Editing a minibinder against a carboxypeptidase regulatory-like domain

A leucine lies on one strand of the binding site, offering a hydrophobic foothold beside an asparagine and a glutamate. It belongs to the target, a carboxypeptidase regulatory-like domain-containing protein from Planctomycetaceae.

Target sequence: MKLPHCFSTSILAGCLLLLSGCGGVSDAPTLVVVKGKVTLDGQPLETGNVLFVPIDGKGRADAGPVVKGEYELKCTAGEKRVEITSQVEADKPAADGLPDYKSRIPAKYNRATTLTATVKSSAENTIDFAVTSK

Starting minibinder, 78 residues: MEIFDIESEDEAERIIEELKKKVINSKDHYMMVNYDDPEFSIVIDGERYIVRFSEDMREEMKKDARRMNYFLKLARSR

This is the structural model for those sequences.
Amino acid sequence: MKLPHCFSTSILAGCLLLLSGCGGVSDAPTLVVVKGKVTLDGQPLETGNVLFVPIDGKGRADAGPVVKGEYELKCTAGEKRVEITSQVEADKPAADGLPDYKSRIPAKYNRATTLTATVKSSAENTIDFAVTSK
Amino acid sequence: MEIFDIESEDEAERIIEELKKKVINSKDHYMMVNYDDPEFSIVIDGERYIVRFSEDMREEMKKDARRMNYFLKLARSR
């Protein structure tokens, strides 16, 4: 006579413990492409920068250049405030002989901007801006 | 977003030089400028760094935009 046996089946706990330790390796946000045109007083804005800031102030501030009236940038999806700036060399150098700069875009289109955009996560985003010098 | 509250021109210069070090290592950077309530910021790889001048400094910059432009030239220099 060999082998007493005792089968004790004690596996009653749910196996739904998911250890999600892998998220920290690649925390980069998902970015989508946004492109469009920028005009100043009805004319293509030759140079400048566009900035998309989450309307709630949380998350990335994503920017891109304006070149010959067009911009392209990558940003997170969501509702954005949009800032636009453009500085060019002034006609007259500074007293130190170095280039000076002036703004082509009024301050109402930067930190105090009322421009907004809705960036969609799963569609092409073509968003145009028309700003005025006054 | 990171805000640097600036009390002096020497402090502004030090902060700008530190930001330029981040720019050197960045993929993308962009400058945003406000002349009416003087302030500028640099967006570096999706993070905005704001150089916020003291009230006294801002009042002087409103009177003479060349004071702001000095720091912009510094930020753009190599």
């Amino acid at each position: 006579m060999k082998l007493p046996h005792c089968f004790s089946t004690s596996i009653l706990a749910g196996c739904l413990l998911l250890l999600s330790g892998c998220g920290g390796v690649s925390d980069a946000p998902t970015l989508v492409v946004v492109k469009g045109k920028v005009t100043l007083d009805g004319q293509p804005l030759e140079t400048g920068n566009v900035l998309f800031v989450p309307i709630d102030g949380k998350g990335r501030a994503d920017a891109g250049p304006v070149v010959k009236g067009e911009y392209e940038l990558k940003c997170t999806a969501g509702e954005k405030r949009v800032e636009i700036t453009s500085q060019v060399e002034a006609d007259k150098p500074a007293a130190d002989g170095l280039p000076d700069y002036k703004s082509r875009i009024p301050a109402k289109y930067n930190r105090a901007t009322t421009l907004t955009a809705t960036v969609k996560s799963s569609a092409e985003n073509t968003i145009d801006f028309a700003v005025t010098s006054k | 977003m990171e805000i640097f509250d600036i009390e002096s021109e020497d402090e502004a210069e030090r902060i700008i030089e530190e930001l330029k070090k981040k720019v050197i290592n960045s993929k993308d950077h962009y400058m945003m400028v406000n002349y009416d309530d003087p302030e500028f910021s640099i967006v570096i790889d999706g993070e905005r760094y704001i150089v916020r001048f003291s009230e006294d400094m801002r009042e002087e910059m409103k009177k003479d935009a060349r004071r702001m432009n000095y720091f912009l030239k510094l930020a753009r220099s190599r």

All structures and effects on binding described here are computed predictions, not measurements.

In the starting model, binder Tyr30, Met32 and Arg48 rest on the target's strands. Binder Asp45 and Gly46 make backbone hydrogen bonds to target Arg60 and Ala61, while binder Glu39 pairs with target Arg111. Each step makes one edit to the reference, the best design so far, which at first is the starting minibinder.

The first step is Arg48→Met, on binder strand 4. The arginine lies against target Leu51 and forms a salt bridge with target Glu83. The edit is predicted to destabilize the complex greatly, and the reference stands. No reliable pose emerges. Methionine could supply hydrophobic contact but cannot pair with glutamate, so the missing charge is the likely cause.

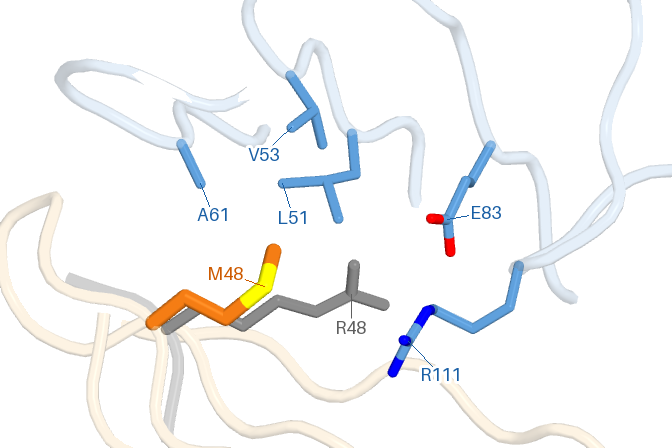
Arg48→Met near target Leu51 and Glu83, with the old side chain gray, the new one orange and target residues blue. Only one of the repeated predictions is pictured each time, with dashes for its possible hydrogen bonds; the text goes by what most predictions agree on, which may be fewer bonds.

Ile50→Trp, on the same strand, replaces a residue with no consistent target contact. Predicted affinity falls sharply, and the edit is discarded. The binder's placement becomes uncertain. No lost contact explains this, though the bulky indole may crowd neighbouring side chains.

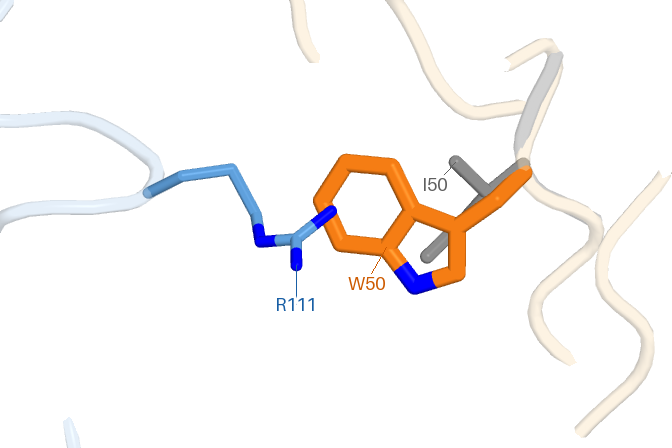
Ile50→Trp, with target Arg111.

Asp36→Met alters a binder loop residue that also lacks a regular partner on the target. It is expected to reduce affinity greatly and is set aside. The model gives no dependable pose. The contacts offer no reason, but aspartate often shapes loops through hydrogen bonds that methionine cannot reproduce.

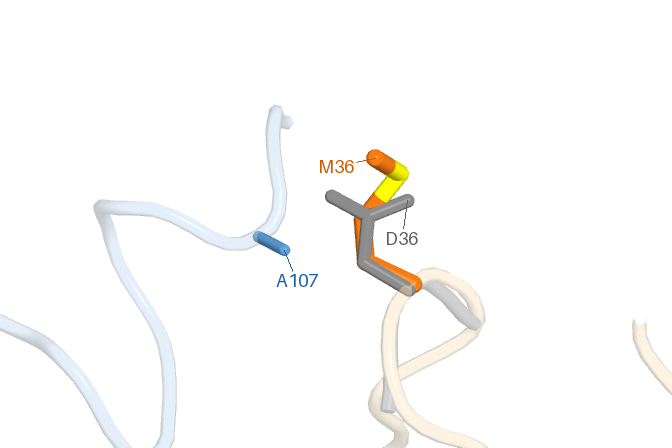
Asp36→Met, with target Ala107.

Arg66→Glu reverses a charge on binder helix 3, where the arginine only grazes target Ala95. This is predicted to destabilize the complex severely, so arginine stays. The variant has no well-defined placement. Target Asp100 is nearby, and repulsion between acids is a plausible cause.

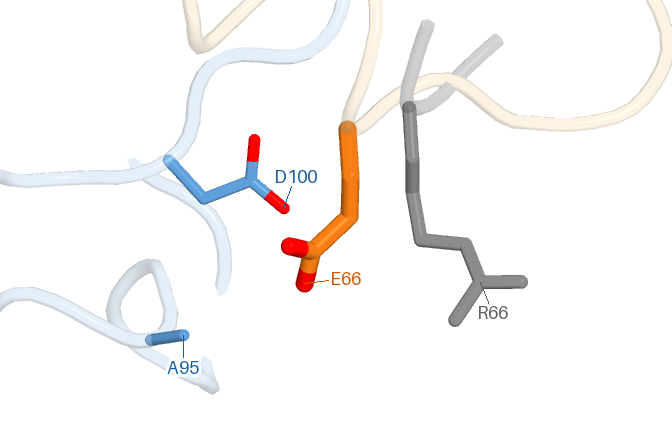
Arg66→Glu near target Ala95 and Asp100.

Arg48→Asp returns to the arginine that touches target Leu51 and Glu83. Predicted affinity drops steeply, and the edit is rejected. No trustworthy pose remains. Aspartate is short and would present an acid to an acid. Together with the methionine result, this suggests that the position needs positive charge on a long side chain.

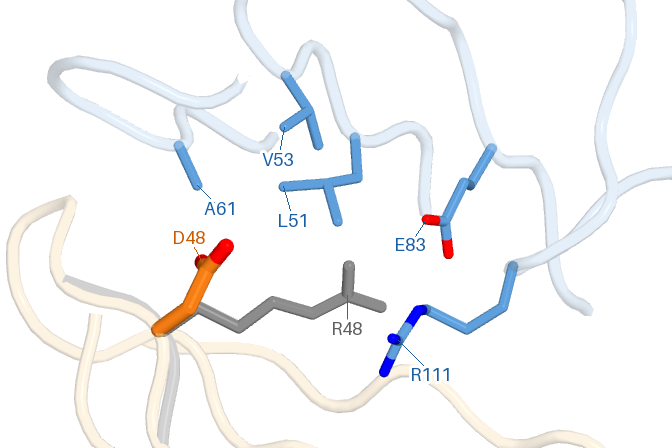
Arg48→Asp near target Leu51 and Glu83.

Asp45→His changes the binder loop residue that makes a backbone hydrogen bond to target Arg60. Predicted affinity is essentially unchanged, and the reference is retained. The bond survives as the pose shifts, while binder Val43 gains contact with target Ala63 and binder Asn69 with target Tyr101. A main-chain bond presumably depends little on which side chain is attached.

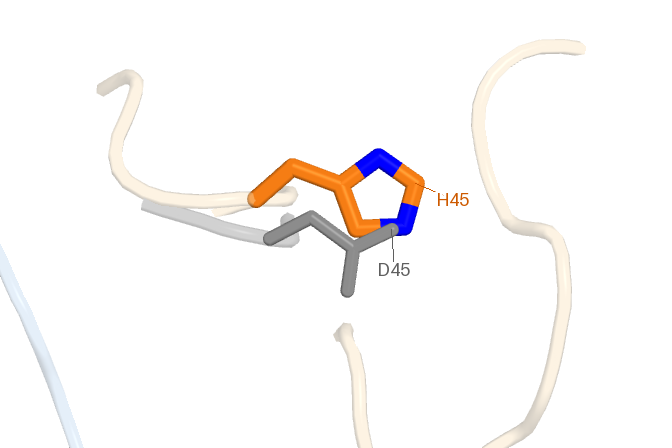
The Asp45→His edit in the binder.

Met32→Lys, on binder strand 2, replaces a side chain nestled against target Asn49 and Leu51. The edit is expected to reduce affinity markedly and is dropped. The binder cannot be placed with confidence. Lysine is long and flexible like methionine, but its charge is probably costly to shield from water beside a leucine.

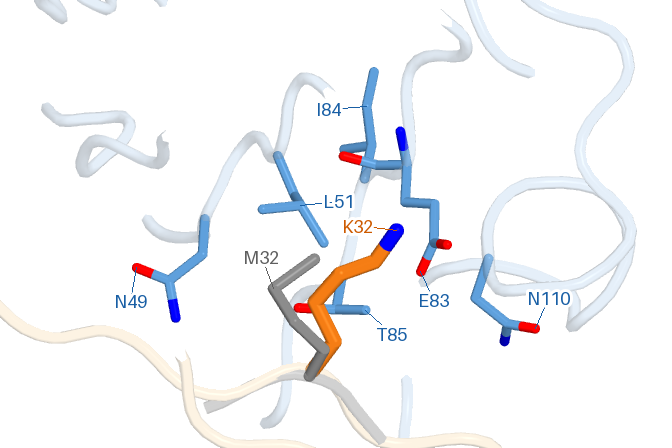
Met32→Lys near target Asn49 and Leu51.

Tyr30→Glu, also on strand 2, removes a ring that spans target Asn49, Ala63, Gly64 and Pro65. It is predicted to destabilize the complex strongly, and tyrosine is kept. No clear binding arrangement results. Alanine, glycine and proline offer a shallow surface suited to a broad ring, which a carboxylate would probably cover poorly.

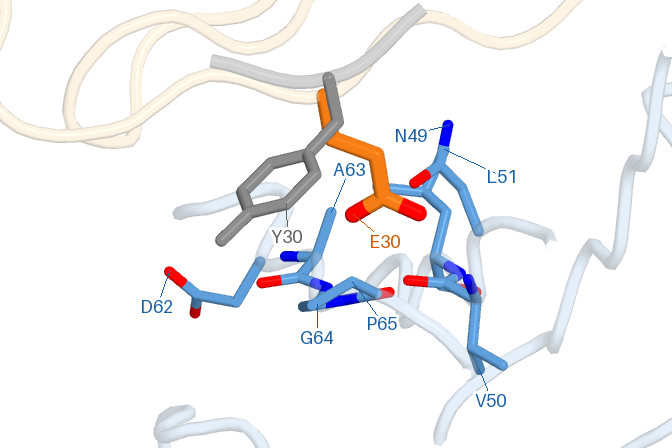
Tyr30→Glu near target Asn49, Ala63, Gly64 and Pro65.

Tyr30→Arg puts the opposite charge on the same patch. Predicted affinity falls far below that of the reference, which stands. The pose is again unresolved. Since neither charge is tolerated, loss of tyrosine's shape and chemistry is the simpler explanation.

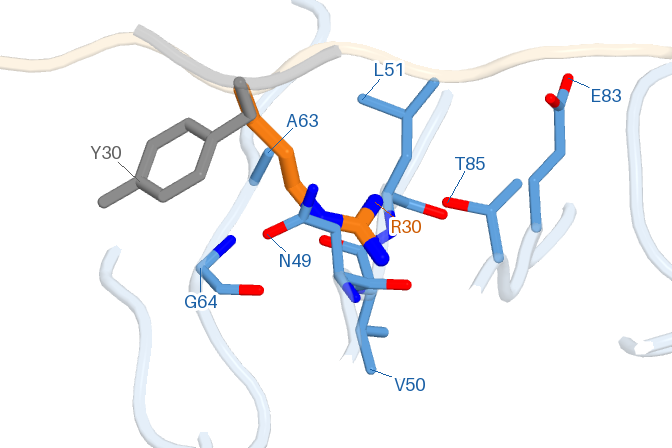
Tyr30→Arg near target Asn49, Ala63 and Gly64.

Met32→His places a polar ring where methionine meets target Asn49 and Leu51. A large reduction in affinity is expected, and the edit is discarded. No settled pose appears. Both histidine and lysine are more polar than methionine, suggesting that this spot prefers a pliable, nonpolar side chain.

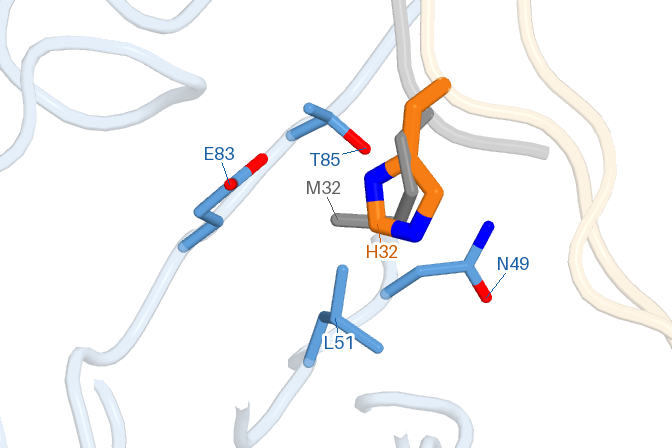
Met32→His near target Asn49 and Leu51.

Met31→Ala shortens the residue between binder Tyr30 and Met32, which only brushes target Asn49. The edit is predicted to stabilize the complex, and this design becomes the reference. Ala31 makes no lasting target contact, but the pose shifts. Binder Asp28 gains a salt bridge with target Arg60 while also approaching the like-charged target Asp62, and binder Met32 loses contact with target Leu51. Removing bulk may let the strand settle more favorably overall.

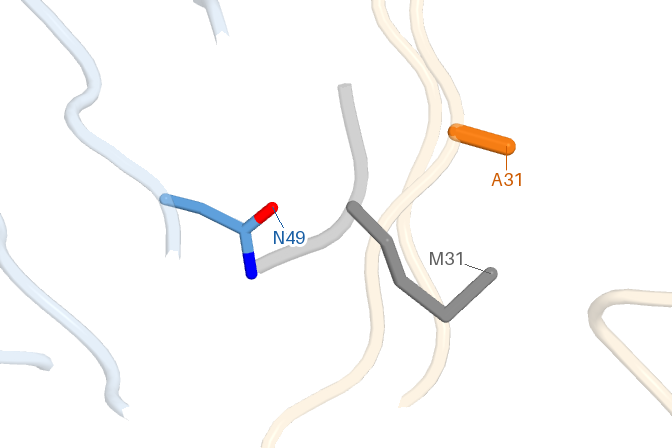
Met31→Ala, with target Asn49.

Glu7→Lys reverses a charge in a binder loop that has no persistent contact with the target. Predicted affinity rises, and the edit joins Ala31 in the reference. Lys7 has no steady partner either, yet the binder shifts. Its Tyr35 now lies against target Ser86 and hydrogen-bonds to target Gln87 and the backbone of target Val88, while its Asp36 leaves target Ser103. The benefit appears indirect, perhaps arising from a changed charge distribution that favors this seating.

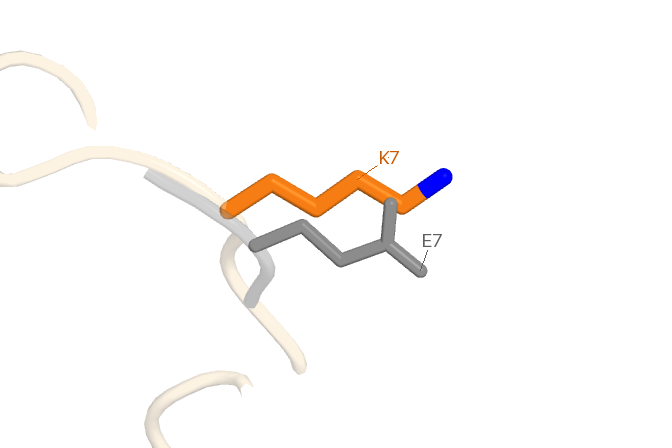
The Glu7→Lys edit in the binder.

Asp37→Ser alters a binder loop residue that, in the current reference, rests against target Arg111 and forms a salt bridge with it. The edit is expected to reduce affinity and is not kept. Serine scarcely reaches the arginine. In the shifted pose, binder Tyr35 loses its contacts with target Ser86 and Val88, although binder Arg66 gains a salt bridge with target Asp96. The original charge pair probably anchors the loop and helps position Tyr35.

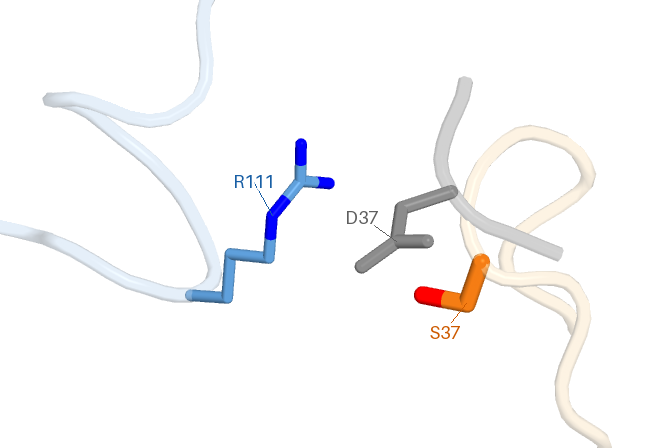
Asp37→Ser, with target Arg111.

Tyr30→His substitutes a smaller aromatic ring. Here the tyrosine hydrogen-bonds to target Asn49 as well as covering that residue and target Ala63, Gly64 and Pro65. The edit is predicted to destabilize the complex greatly, so the reference holds. No convincing pose is found. Aromatic character alone seems insufficient, and tyrosine's size, its hydroxyl or both may matter.

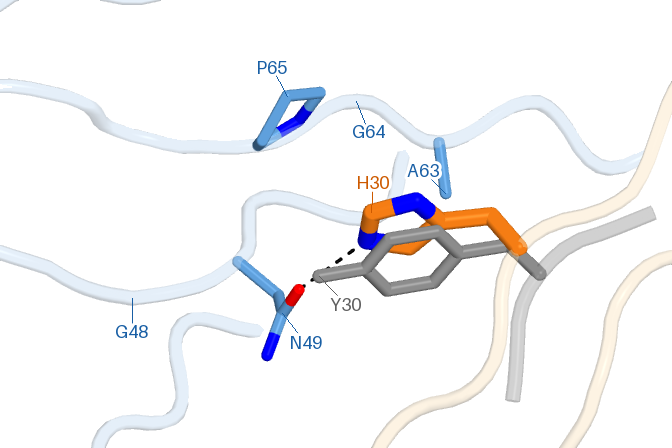
Tyr30→His near target Asn49, Ala63, Gly64 and Pro65.

Asn69→Glu lies on binder helix 3, where the asparagine hydrogen-bonds to the backbone of target Val88 and touches target Ala90. Predicted affinity falls sharply, and asparagine stays. The binder adopts a different pose, with Glu69 against target Tyr101. A glutamate side chain cannot donate a hydrogen bond as an amide can, and its charge may suit this acid-rich target loop poorly, as suspected at binder position 66.

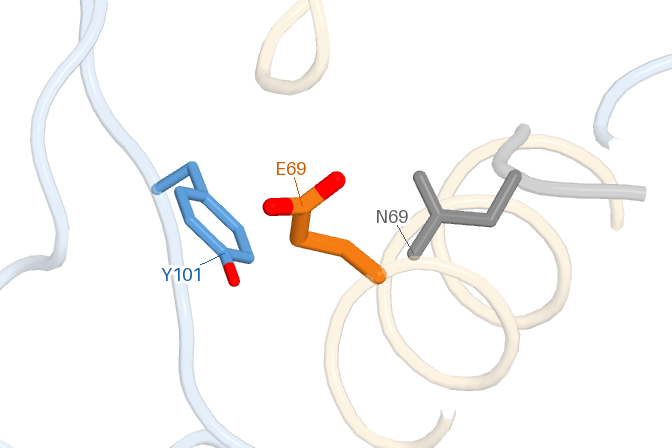
Asn69→Glu, with target Tyr101.

Asp5→Asn neutralizes a residue on binder strand 1 that has no regular target contact. The edit is expected to enhance affinity and enters the reference alongside Lys7 and Ala31. Asn5 gains no steady partner, so contacts do not explain the result. Less negative charge might help the binder's fold or its approach to the target.

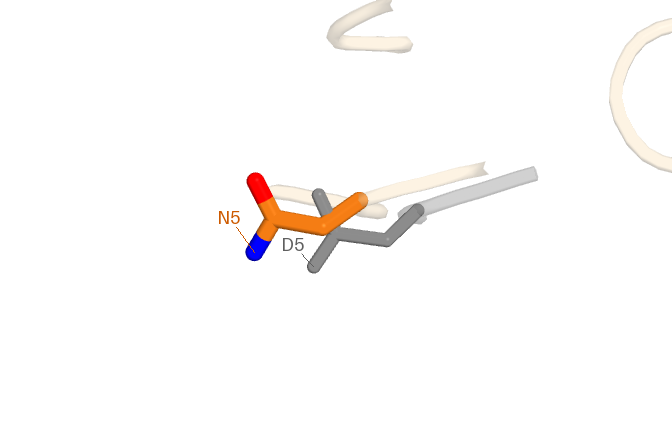
The Asp5→Asn edit in the binder.

Glu18→Phe, on binder helix 1, replaces another acid with no sustained target contact. It is predicted to destabilize the complex severely and is rejected. The binder takes a different pose, though Phe18 itself makes no consistent contact. The cause is unclear, but removing an acid outside the interface is evidently no guarantee of improvement.

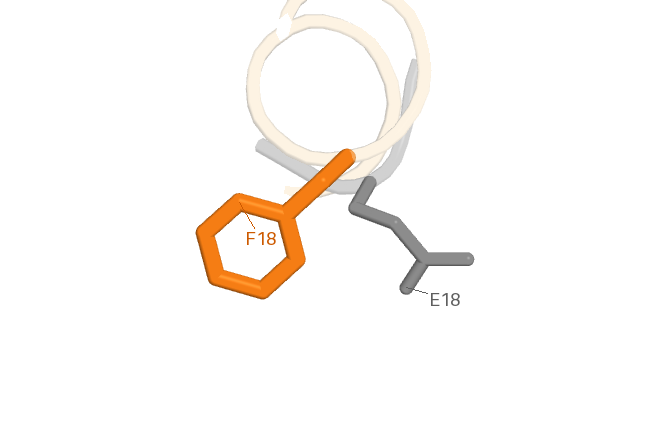
The Glu18→Phe edit in the binder.

The best design overall carries Asp5→Asn, Glu7→Lys and Met31→Ala, and its complex is predicted to be far more stable than the starting one.

Final sequence: MEIFNIKSEDEAERIIEELKKKVINSKDHYAMVNYDDPEFSIVIDGERYIVRFSEDMREEMKKDARRMNYFLKLARSR

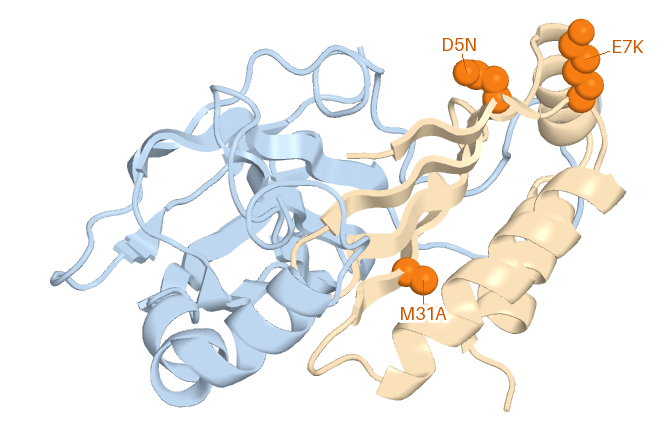
The whole final complex, with the target pale blue, the binder pale orange and the side chains changed by Asp5→Asn, Glu7→Lys and Met31→Ala as orange spheres.

For this target, the predictions favor a binder with tyrosine at position 30 over target Asn49, Ala63, Gly64 and Pro65, and a nonpolar methionine at 32 beside target Asn49. They also favor a long, positive arginine at 48 against target Leu51 and Glu83, and an acid at 37 paired with target Arg111.

Around these positions, the final model has binder Asp28 paired with target Arg60, binder Asn34 and Asp36 hydrogen-bonded to target Asn110 and the backbone of target Ile105, and binder Tyr35 lying along target Ser86 to Val88. Binder positions 45 and 46 supply backbone hydrogen bonds, and 45 also accepts histidine. Beyond the direct contacts, the predictions prefer a small alanine at 31, lysine at 7 and asparagine at 5. They disfavor charged residues or histidine at 30, lysine or histidine at 32, loss of charge at 37 or 48, and glutamate at 66 or 69 near the target's acidic loop. Large hydrophobic replacements at 18, 36 and 50 are also disfavored, even though the residues they replace have no steady target contact when edited.